User: The target is an anti-sigma factor antagonist from Actinospica, possibly a single domain of it, and the binder is a nanobody.

Target sequence: MTPLEVQVDRDRPQAAVVTVRGEIDLTSAPRLREALIPAVEQGTTVLELSGVDFCDSSGLRVLVEAGHTARDGATSLRLAAVSPAVMQVLELVSAVEFFAMFPDVETALKD

Starting nanobody: QVQLQESGGGLVQPGGSLRLSCAASGSTSGIIEMGWYRQVPGKERELVATITNKGVTGFADSARGRFTISRGNAKNTVYLQMNNLKPEDTAVYYCWSLSLLGRKAETWGQGTQVTVSS

Predicted starting complex, target first:
């Protein structure tokens, strides 16, 4: 089992940047949730996903929850560099258009 | 919002079978996944099985091989077929849904008791 690495960077005033690497599954999804949901509650959040090698429905659940959290709190969730593993799970349930997606963090920050 | 109605729980002997049903109503067009969790008193709810809006299933290890999950023809009903039941399967079983629409991502049913008596 590859450990999930989650880093939160608040050095930039316009947004928190949450960077994720590894596998998002039933065991690791709580770690992602614990970092992502508070960030989205507090303000605009860019979620960088280029390093996500695996994502299942546990990961989908966290992403959808984060999307609802942003809308409920009038903040914004922006997905940057969504990996093929994450894109596949979003496509499987027709959820791609639910999320704002950008090719990289710098582009996501300009919006 | 989504409302979930469970049915089918009850008392069964070890080795027996039960089928749980969950019907979703209300704002159901955004539902992308439904499933079942269970809870033994004093423990956290644990995943049992899920099914996506495209029919892709997932199972906890404890359920794999003994339980199946399916969607009804109405699309907003899911079934959990539980076979070869063991006393360890005794729990309250909760229907769960994940939705892209509405103000909450997750909705839970009120739960249905399954008791496997040796």
């Amino acid at each position: 089992m590859t450990p999930l690495e989650v880093q939160v960077d608040r050095d930039r005033p316009q947004a928190a940047v949450v960077t994720v690497r590894g596998e998002i599954d039933l065991t690791s999804a709580p770690r992602l949730r614990e970092a992502l949901i508070p960030a989205v509650e507090q303000g605009t959040t860019v979620l960088e996903l280029s390093g996500v090698d695996f994502c299942d429905s546990s990961g989908l659940r966290v992403l959808v929850e984060a999307g609802h959290t942003a809308r409920d709190g009038a903040t914004s969730l922006r997905l940057a560099a969504v990996s093929p593993a994450v894109m596949q799970v979003l496509e499987l349930v027709s959820a791609v258009e639910f999320f704002a997606m950008f090719p990289d963090v710098e582009t996501a920050l300009k919006d | 919002q989504v409302q979930l109605q469970e049915s089918g729980g009850g008392l069964v002997q070890p080795g027996g079978s039960l089928r749980l049903s969950c019907a979703a109503s209300g704002s159901t067009s955004g539902i992308i996944e439904m499933g079942w969790y269970r809870q033994v008193p004093g423990k956290e709810r644990e995943l049992v099985a899920t099914i996506t809006n495209k029919g892709v299933t997932g199972f906890a290890d404890s359920a794999r091989g003994r339980f199946t999950i399916s969607r009804g023809n109405a699309k907003n009903t899911v079934y959990l077929q539980m076979n070869n039941l063991k006393p360890e399967d005794t729990a309250v079983y909760y229907c769960w849904s994940l939705s892209l629409l509405g103000r909450k991502a997750e909705t839970w049913g009120q739960g249905t008791q399954v008791t496997v008596s040796s």

Where does the nanobody sit?

Model: On a mostly helical face of the target, running from S57 to D72 and from V89 to F98, with loops alongside. Numbering is sequential along each chain, not by an antibody scheme. All structures and binding effects here are computed, and none is measured. The parent sequence means the best nanobody so far.

User: Binder G58, in CDR2, has no steady contact, while A105, in CDR3, rests against target V64, E65 and H68. Is predicted binding worse or better with G58->E + A105->P?

Model: Worse. E58 hydrogen-bonds to target S57 and forms a salt bridge with R61, but P105 loses V64. Proline may constrain the loop unfavorably, though this variant cannot separate the two mutations.

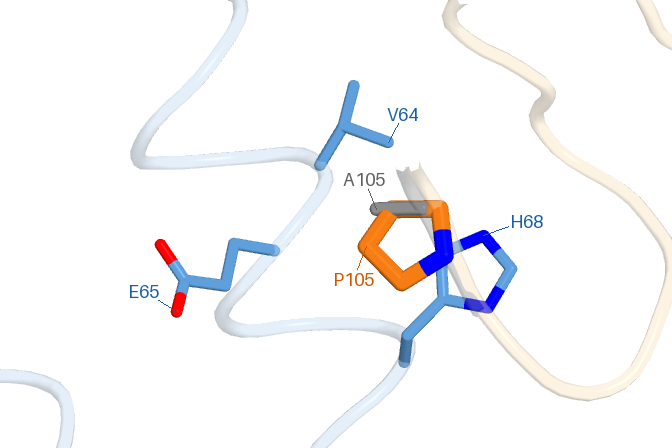
A105->P beside target V64, E65 and H68, with the old side chain gray, the new one orange and target residues blue. Dashes in these pictures mark polar contacts in a single prediction; some don't hold up in repeat predictions, and the text doesn't count them.

User: In CDR3, L100 lies against target V64, A95 and F98, its backbone bonding to R71, and the G102 backbone bonds to H68. My colleague expects L100->A + G102->N to bind more poorly than the parent. Is that true?

Model: Yes, the prediction is far poorer, and the variant cannot be placed reliably on the target. Alanine may be too small to cover that hydrophobic patch, or the loop may need glycine's flexibility.

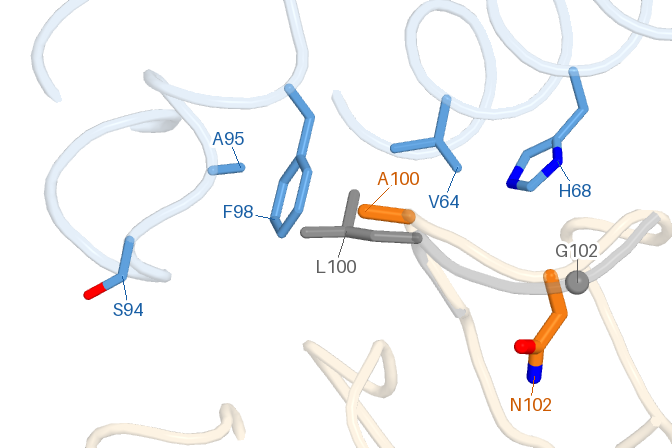
L100->A + G102->N with target V64, H68, A95 and F98.

User: Besides L100 on that patch, CDR3 has S99, whose backbone bonds to target H68, and K104, which grazes H68. Describe the change in predicted affinity from S99->G + L100->R + K104->F.

Model: Predicted affinity falls sharply, with no trustworthy binding geometry. A charged arginine on a nonpolar patch is a plausible cause, but the other mutations may contribute.

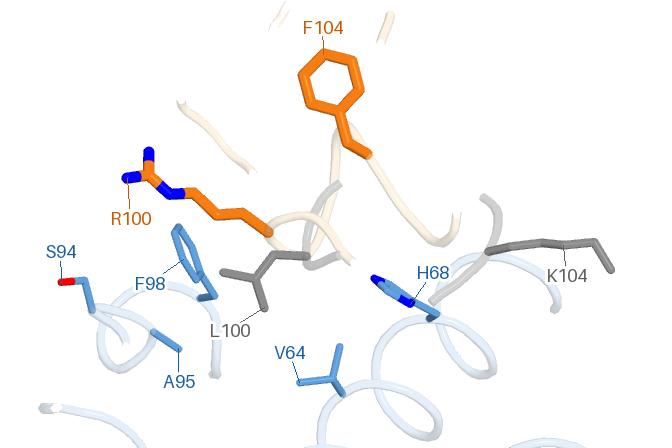
L100->R and K104->F with target V64, H68, A95 and F98.

User: CDR3's L98 contacts target L60, R61 and V64. Would changing it along with L100 on the patch and G102 at H68, as L98->Y + L100->V + G102->S, leave binding unaffected?

Model: No, predicted binding drops steeply, and the placement is again uncertain. Tyrosine may crowd the helix, while the shorter valine may not reach as leucine does.

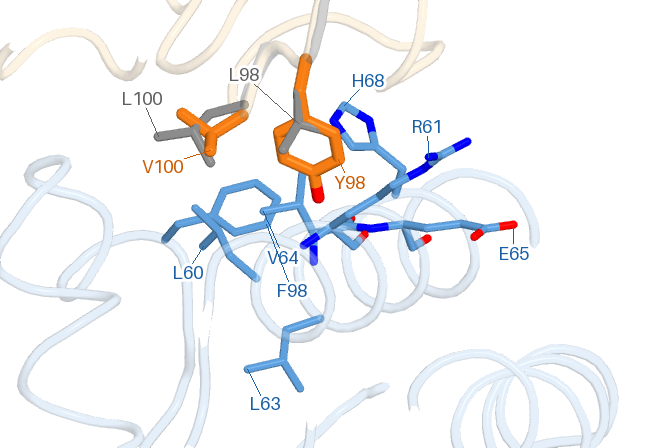
L100->V and L98->Y, laid onto the earlier design's pose, with target L60, R61, V64 and F98.

User: S99 bonds to target H68, and L100 covers V64, A95 and F98. Is the S99->T + L100->F variant going to bind worse?

Model: Yes, much worse in the prediction, with no dependable pose. Phenylalanine is hydrophobic too, so shape may matter here, although threonine's branching could also disturb the loop. The starting nanobody remains the parent.

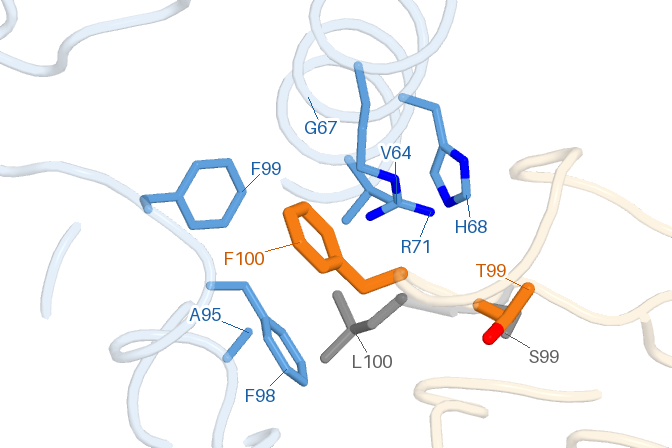
L100->F + S99->T with target V64, H68, A95 and F98.

User: In CDR2, T52 touches target V93 and G58 has no steady partner. Does T52->Y + G58->E give the target a stronger partner?

Model: Yes, a stronger one by prediction, and it becomes the parent. Y52 spreads over target S57, L60, L92 and V93 and hydrogen-bonds to the S57 backbone. E58 bonds to that backbone too, despite lying near the like-charged D56, and binder K54 gains contacts with target E91 and L92. The ring probably fills space that threonine leaves empty, though the two mutations share the credit.

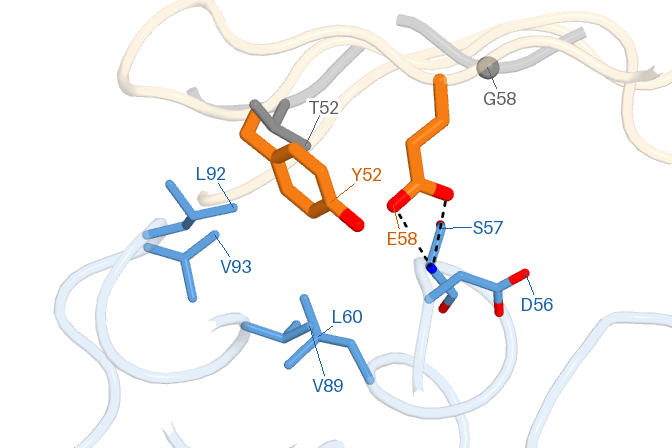
T52->Y + G58->E with target D56, S57, L60, L92 and V93.

User: CDR3's R103 only brushes target H68 and D72, and K104 brushes H68. Is modelled binding worse or better with R103->D + K104->R?

Model: Neither; it is about the same, so the parent stays. Both new residues remain peripheral, which may explain the indifference, and binder L47 loses its contact with target L26.

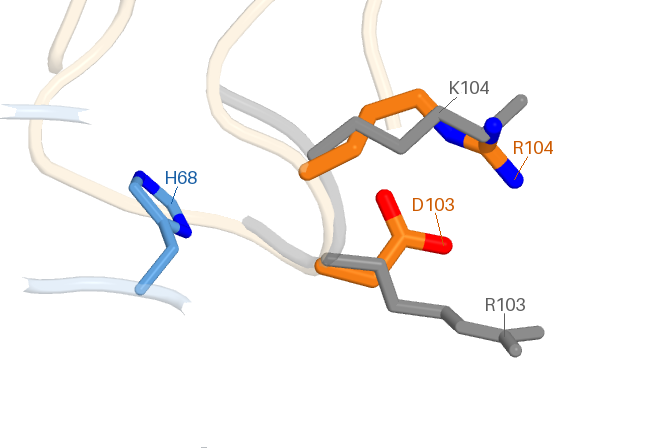
R103->D + K104->R near target H68.

User: CDR1's E33 hydrogen-bonds to target S57. In CDR3, K104 grazes H68, and E106 rests on R61 and forms a salt bridge with it, close to the like-charged E65. Is my colleague right that E33->L + K104->R + E106->D binds more poorly?

Model: No, it is predicted to bind more strongly, and all three mutations carry forward. L33 nestles against target S57 and L60, D106 keeps the R61 salt bridge without the close approach to E65, and R104 stays marginal. Binder E58 adds a hydrogen bond to S57, while Y52 gives up L60. Nonpolar cover for L60 and less charge repulsion could both help, but neither is isolated.

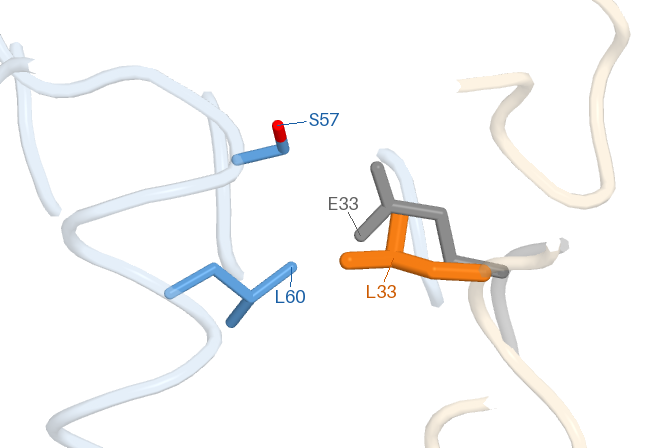
E33->L with target S57 and L60.

User: Binder E58 now hydrogen-bonds to target S57, G102 skims H68 and R71, and D106 pairs with R61. How does predicted affinity change with E58->L + G102->S + D106->T?

Model: It falls a long way. L58 has no steady contact, S102 stays marginal, and T106 trades the salt bridge for a hydrogen bond to target E65. Binder Y37 also loses its bond to R61. Losing polar anchors at both S57 and R61 is the likely cause.

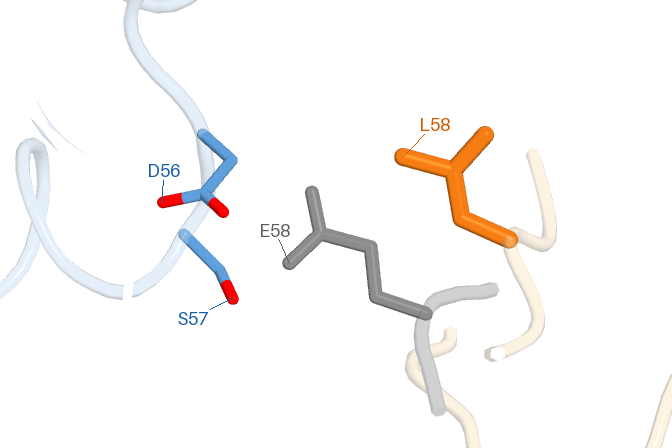
E58->L with target D56 and S57.

User: E58 bonds to target S57 but sits near the negative D56. Would E58->K alone leave binding unaffected?

Model: No, predicted binding drops greatly. K58 finds no steady partner, even with D56 nearby, and binder I32 and L33 both lose target L60. Glutamate's hydrogen bonds apparently outweigh the repulsion, and may help seat CDR1.

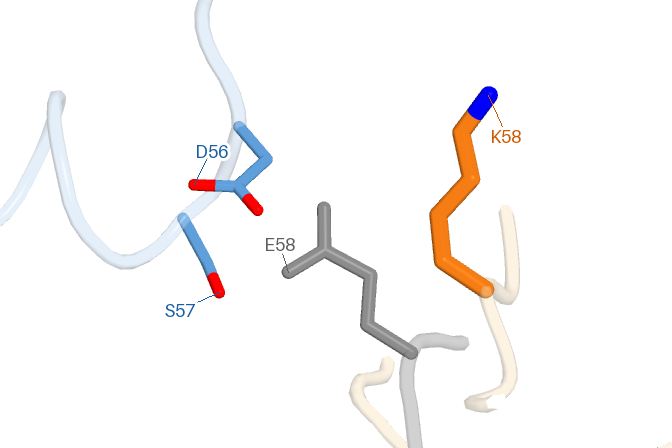
E58->K with target D56 and S57.

User: In the parent, CDR2's N53 makes only glancing contact with target L92 and V93. Will N53->D bind worse?

Model: No, about equally in the prediction, and the parent is kept. D53 has no steady contact, so there is probably little to lose at this position.

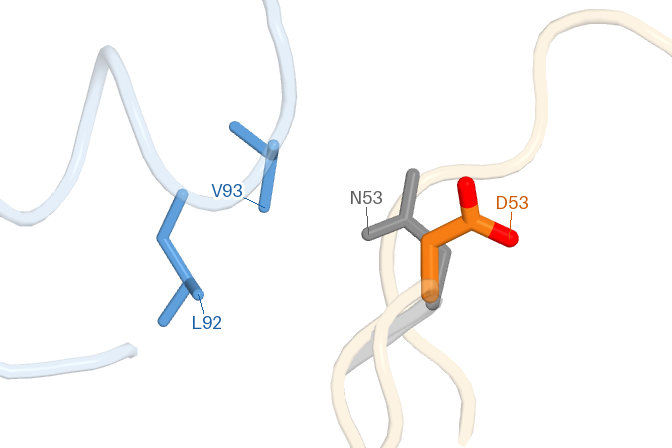
N53->D with target L92 and V93.

User: Binder Y52 lies on target S57, L92 and V93 and bonds to the S57 backbone. Does Y52->W make a stronger partner?

Model: No, the prediction is an equivalent one, so tyrosine stays. W52 lacks the hydrogen bond but also reaches target D56 and V89, while binder T50 and V56 lose their contacts with S57 and L92. The broader ring seems to offset those losses.

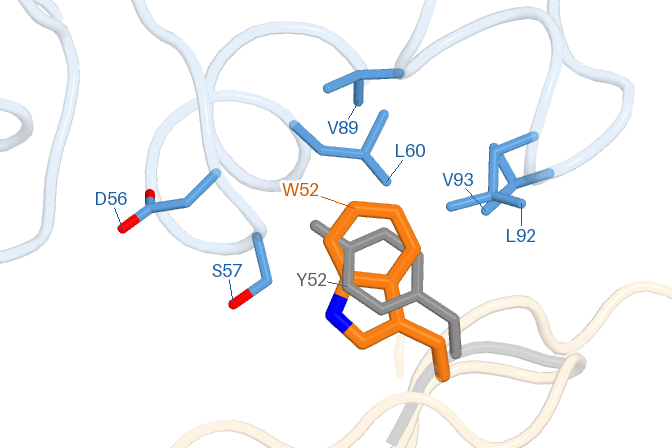
Y52->W with target D56, S57, V89, L92 and V93.

User: Binder R103 still just brushes target H68 and D72. Is predicted binding worse or better with R103->D alone?

Model: Better, and this variant becomes the parent. D103 is just as peripheral, so the contacts do not explain the gain. The same mutation paired with K104->R makes no difference on an earlier parent, so its benefit may depend on context.

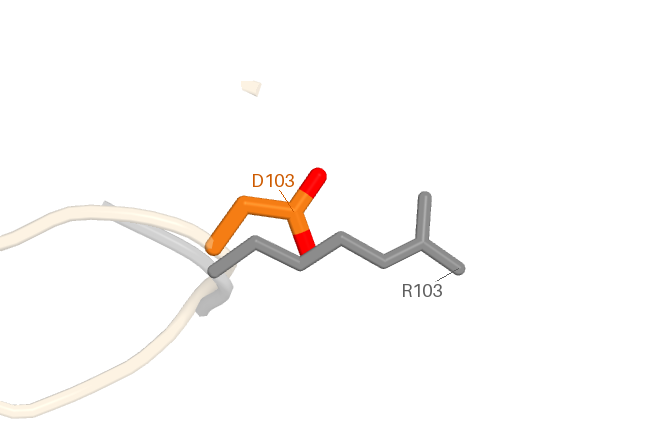
R103->D, with no target residue close enough to be drawn.

User: CDR1's I32 touches target L60 and V93, and E58 bonds to S57. My colleague thinks I32->W + E58->D binds more poorly. Is that so?

Model: Yes, far more poorly by prediction. W32 leaves target L60 and contacts V64, V93, A95 and F98. D58 loses the S57 bonds and merely skims D56, and binder L33 loses S57 and L60. Aspartate is probably too short despite having the same charge, and tryptophan's bulk may displace its neighbors.

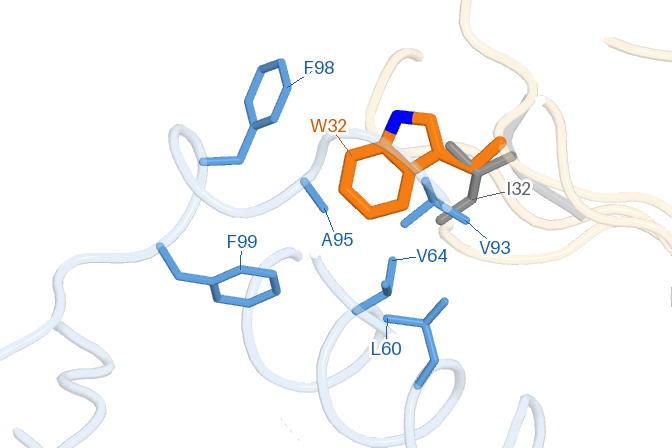
I32->W with target L60, V64, V93, A95 and F98.

User: I32 sits on target L60 and V93, and L100 on V64, A95 and F98, its backbone now bonding to H68. Describe the change in predicted affinity from I32->V + L100->R.

Model: Predicted affinity falls heavily. V32 keeps only target V93, and R100 only F98. Both mutations give up hydrophobic contact, which likely accounts for the loss, though their shares are unknown.

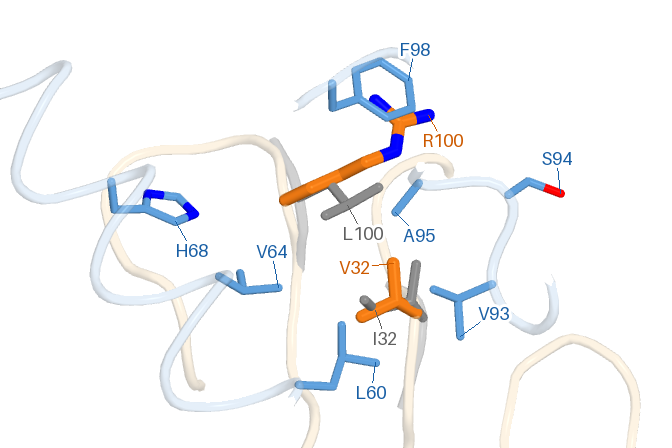
L100->R + I32->V with target L60, V64, V93, A95 and F98.

User: Y52 spans target S57, L92 and V93. Would Y52->H leave binding unaffected?

Model: No, predicted binding drops substantially. H52 keeps target L92 and V93 but loses S57 altogether. Since tryptophan does as well as tyrosine without the hydrogen bond, the likely requirement is a ring large enough to reach across.

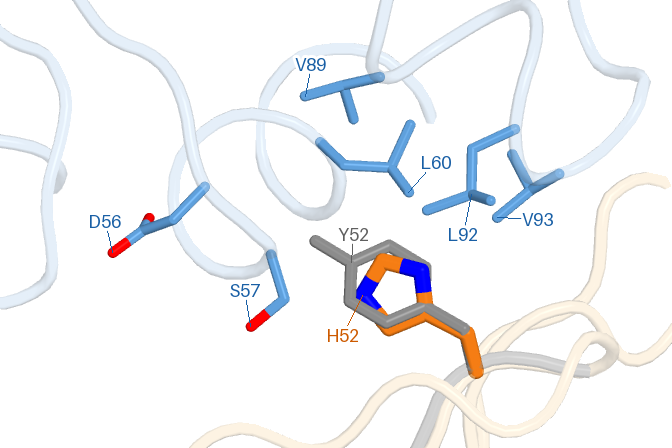
Y52->H with target S57, L92 and V93.

User: Binder N53 grazes target L92 and V93, the G102 backbone now bonds to R71, and R104 grazes H68. Is N53->L + G102->H + R104->T going to bind worse?

Model: Yes, the prediction is worse, and the parent stands. L53 and T104 have no steady contacts, and the H102 backbone bonds to target H68 instead of R71. Replacing glycine may reshape the loop, but no single mutation can be blamed.

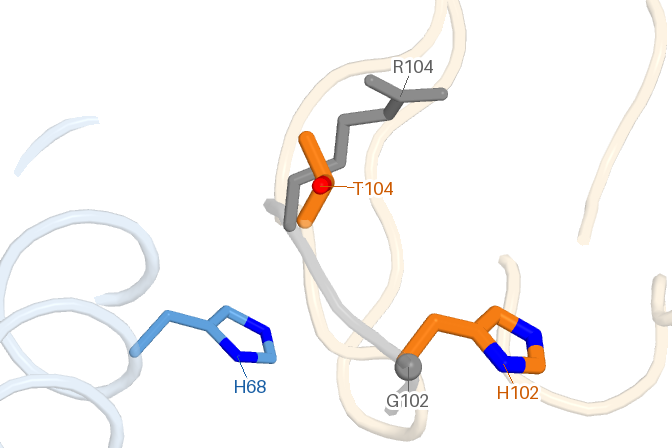
G102->H and R104->T near target H68.

User: Which design is best overall?

Model: The one carrying E33->L + T52->Y + G58->E + R103->D + K104->R + E106->D. It is predicted to bind far better than the start, with a confidently modelled interface.

Final nanobody: QVQLQESGGGLVQPGGSLRLSCAASGSTSGIILMGWYRQVPGKERELVATIYNKGVTEFADSARGRFTISRGNAKNTVYLQMNNLKPEDTAVYYCWSLSLLGDRADTWGQGTQVTVSS

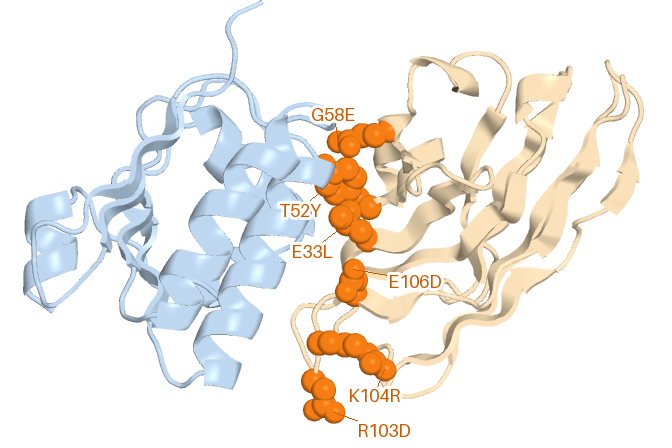
The whole final complex, with the target pale blue, the binder pale orange and side chains that differ from the start as orange spheres.

User: What does this target want from a binder?

Model: The predictions favor hydrophobic cover held in place by a few polar anchors. The clearest preferences are in CDR2: a large aromatic, tyrosine or tryptophan, at binder position 52 across target S57, L92 and V93, and glutamate at 58 to hydrogen-bond with S57.

They also favor medium aliphatic side chains: binder I32 and L33 on target L60, L98 on L60, R61 and V64, and L100 on V64, A95 and F98. An acid at binder 106 pairs with target R61, and the CDR3 backbone bonds to H68 and R71. These preferences rest on contacts and combined mutations, so they are less certain. At the edge, binder 53 tolerates aspartate, and 103 favors it in the later parent.

The predictions argue against histidine at 52, lysine at 58, and probably leucine or aspartate there too. Every variant replacing L100 or G102 fares worse, though always alongside other mutations, so both are best kept.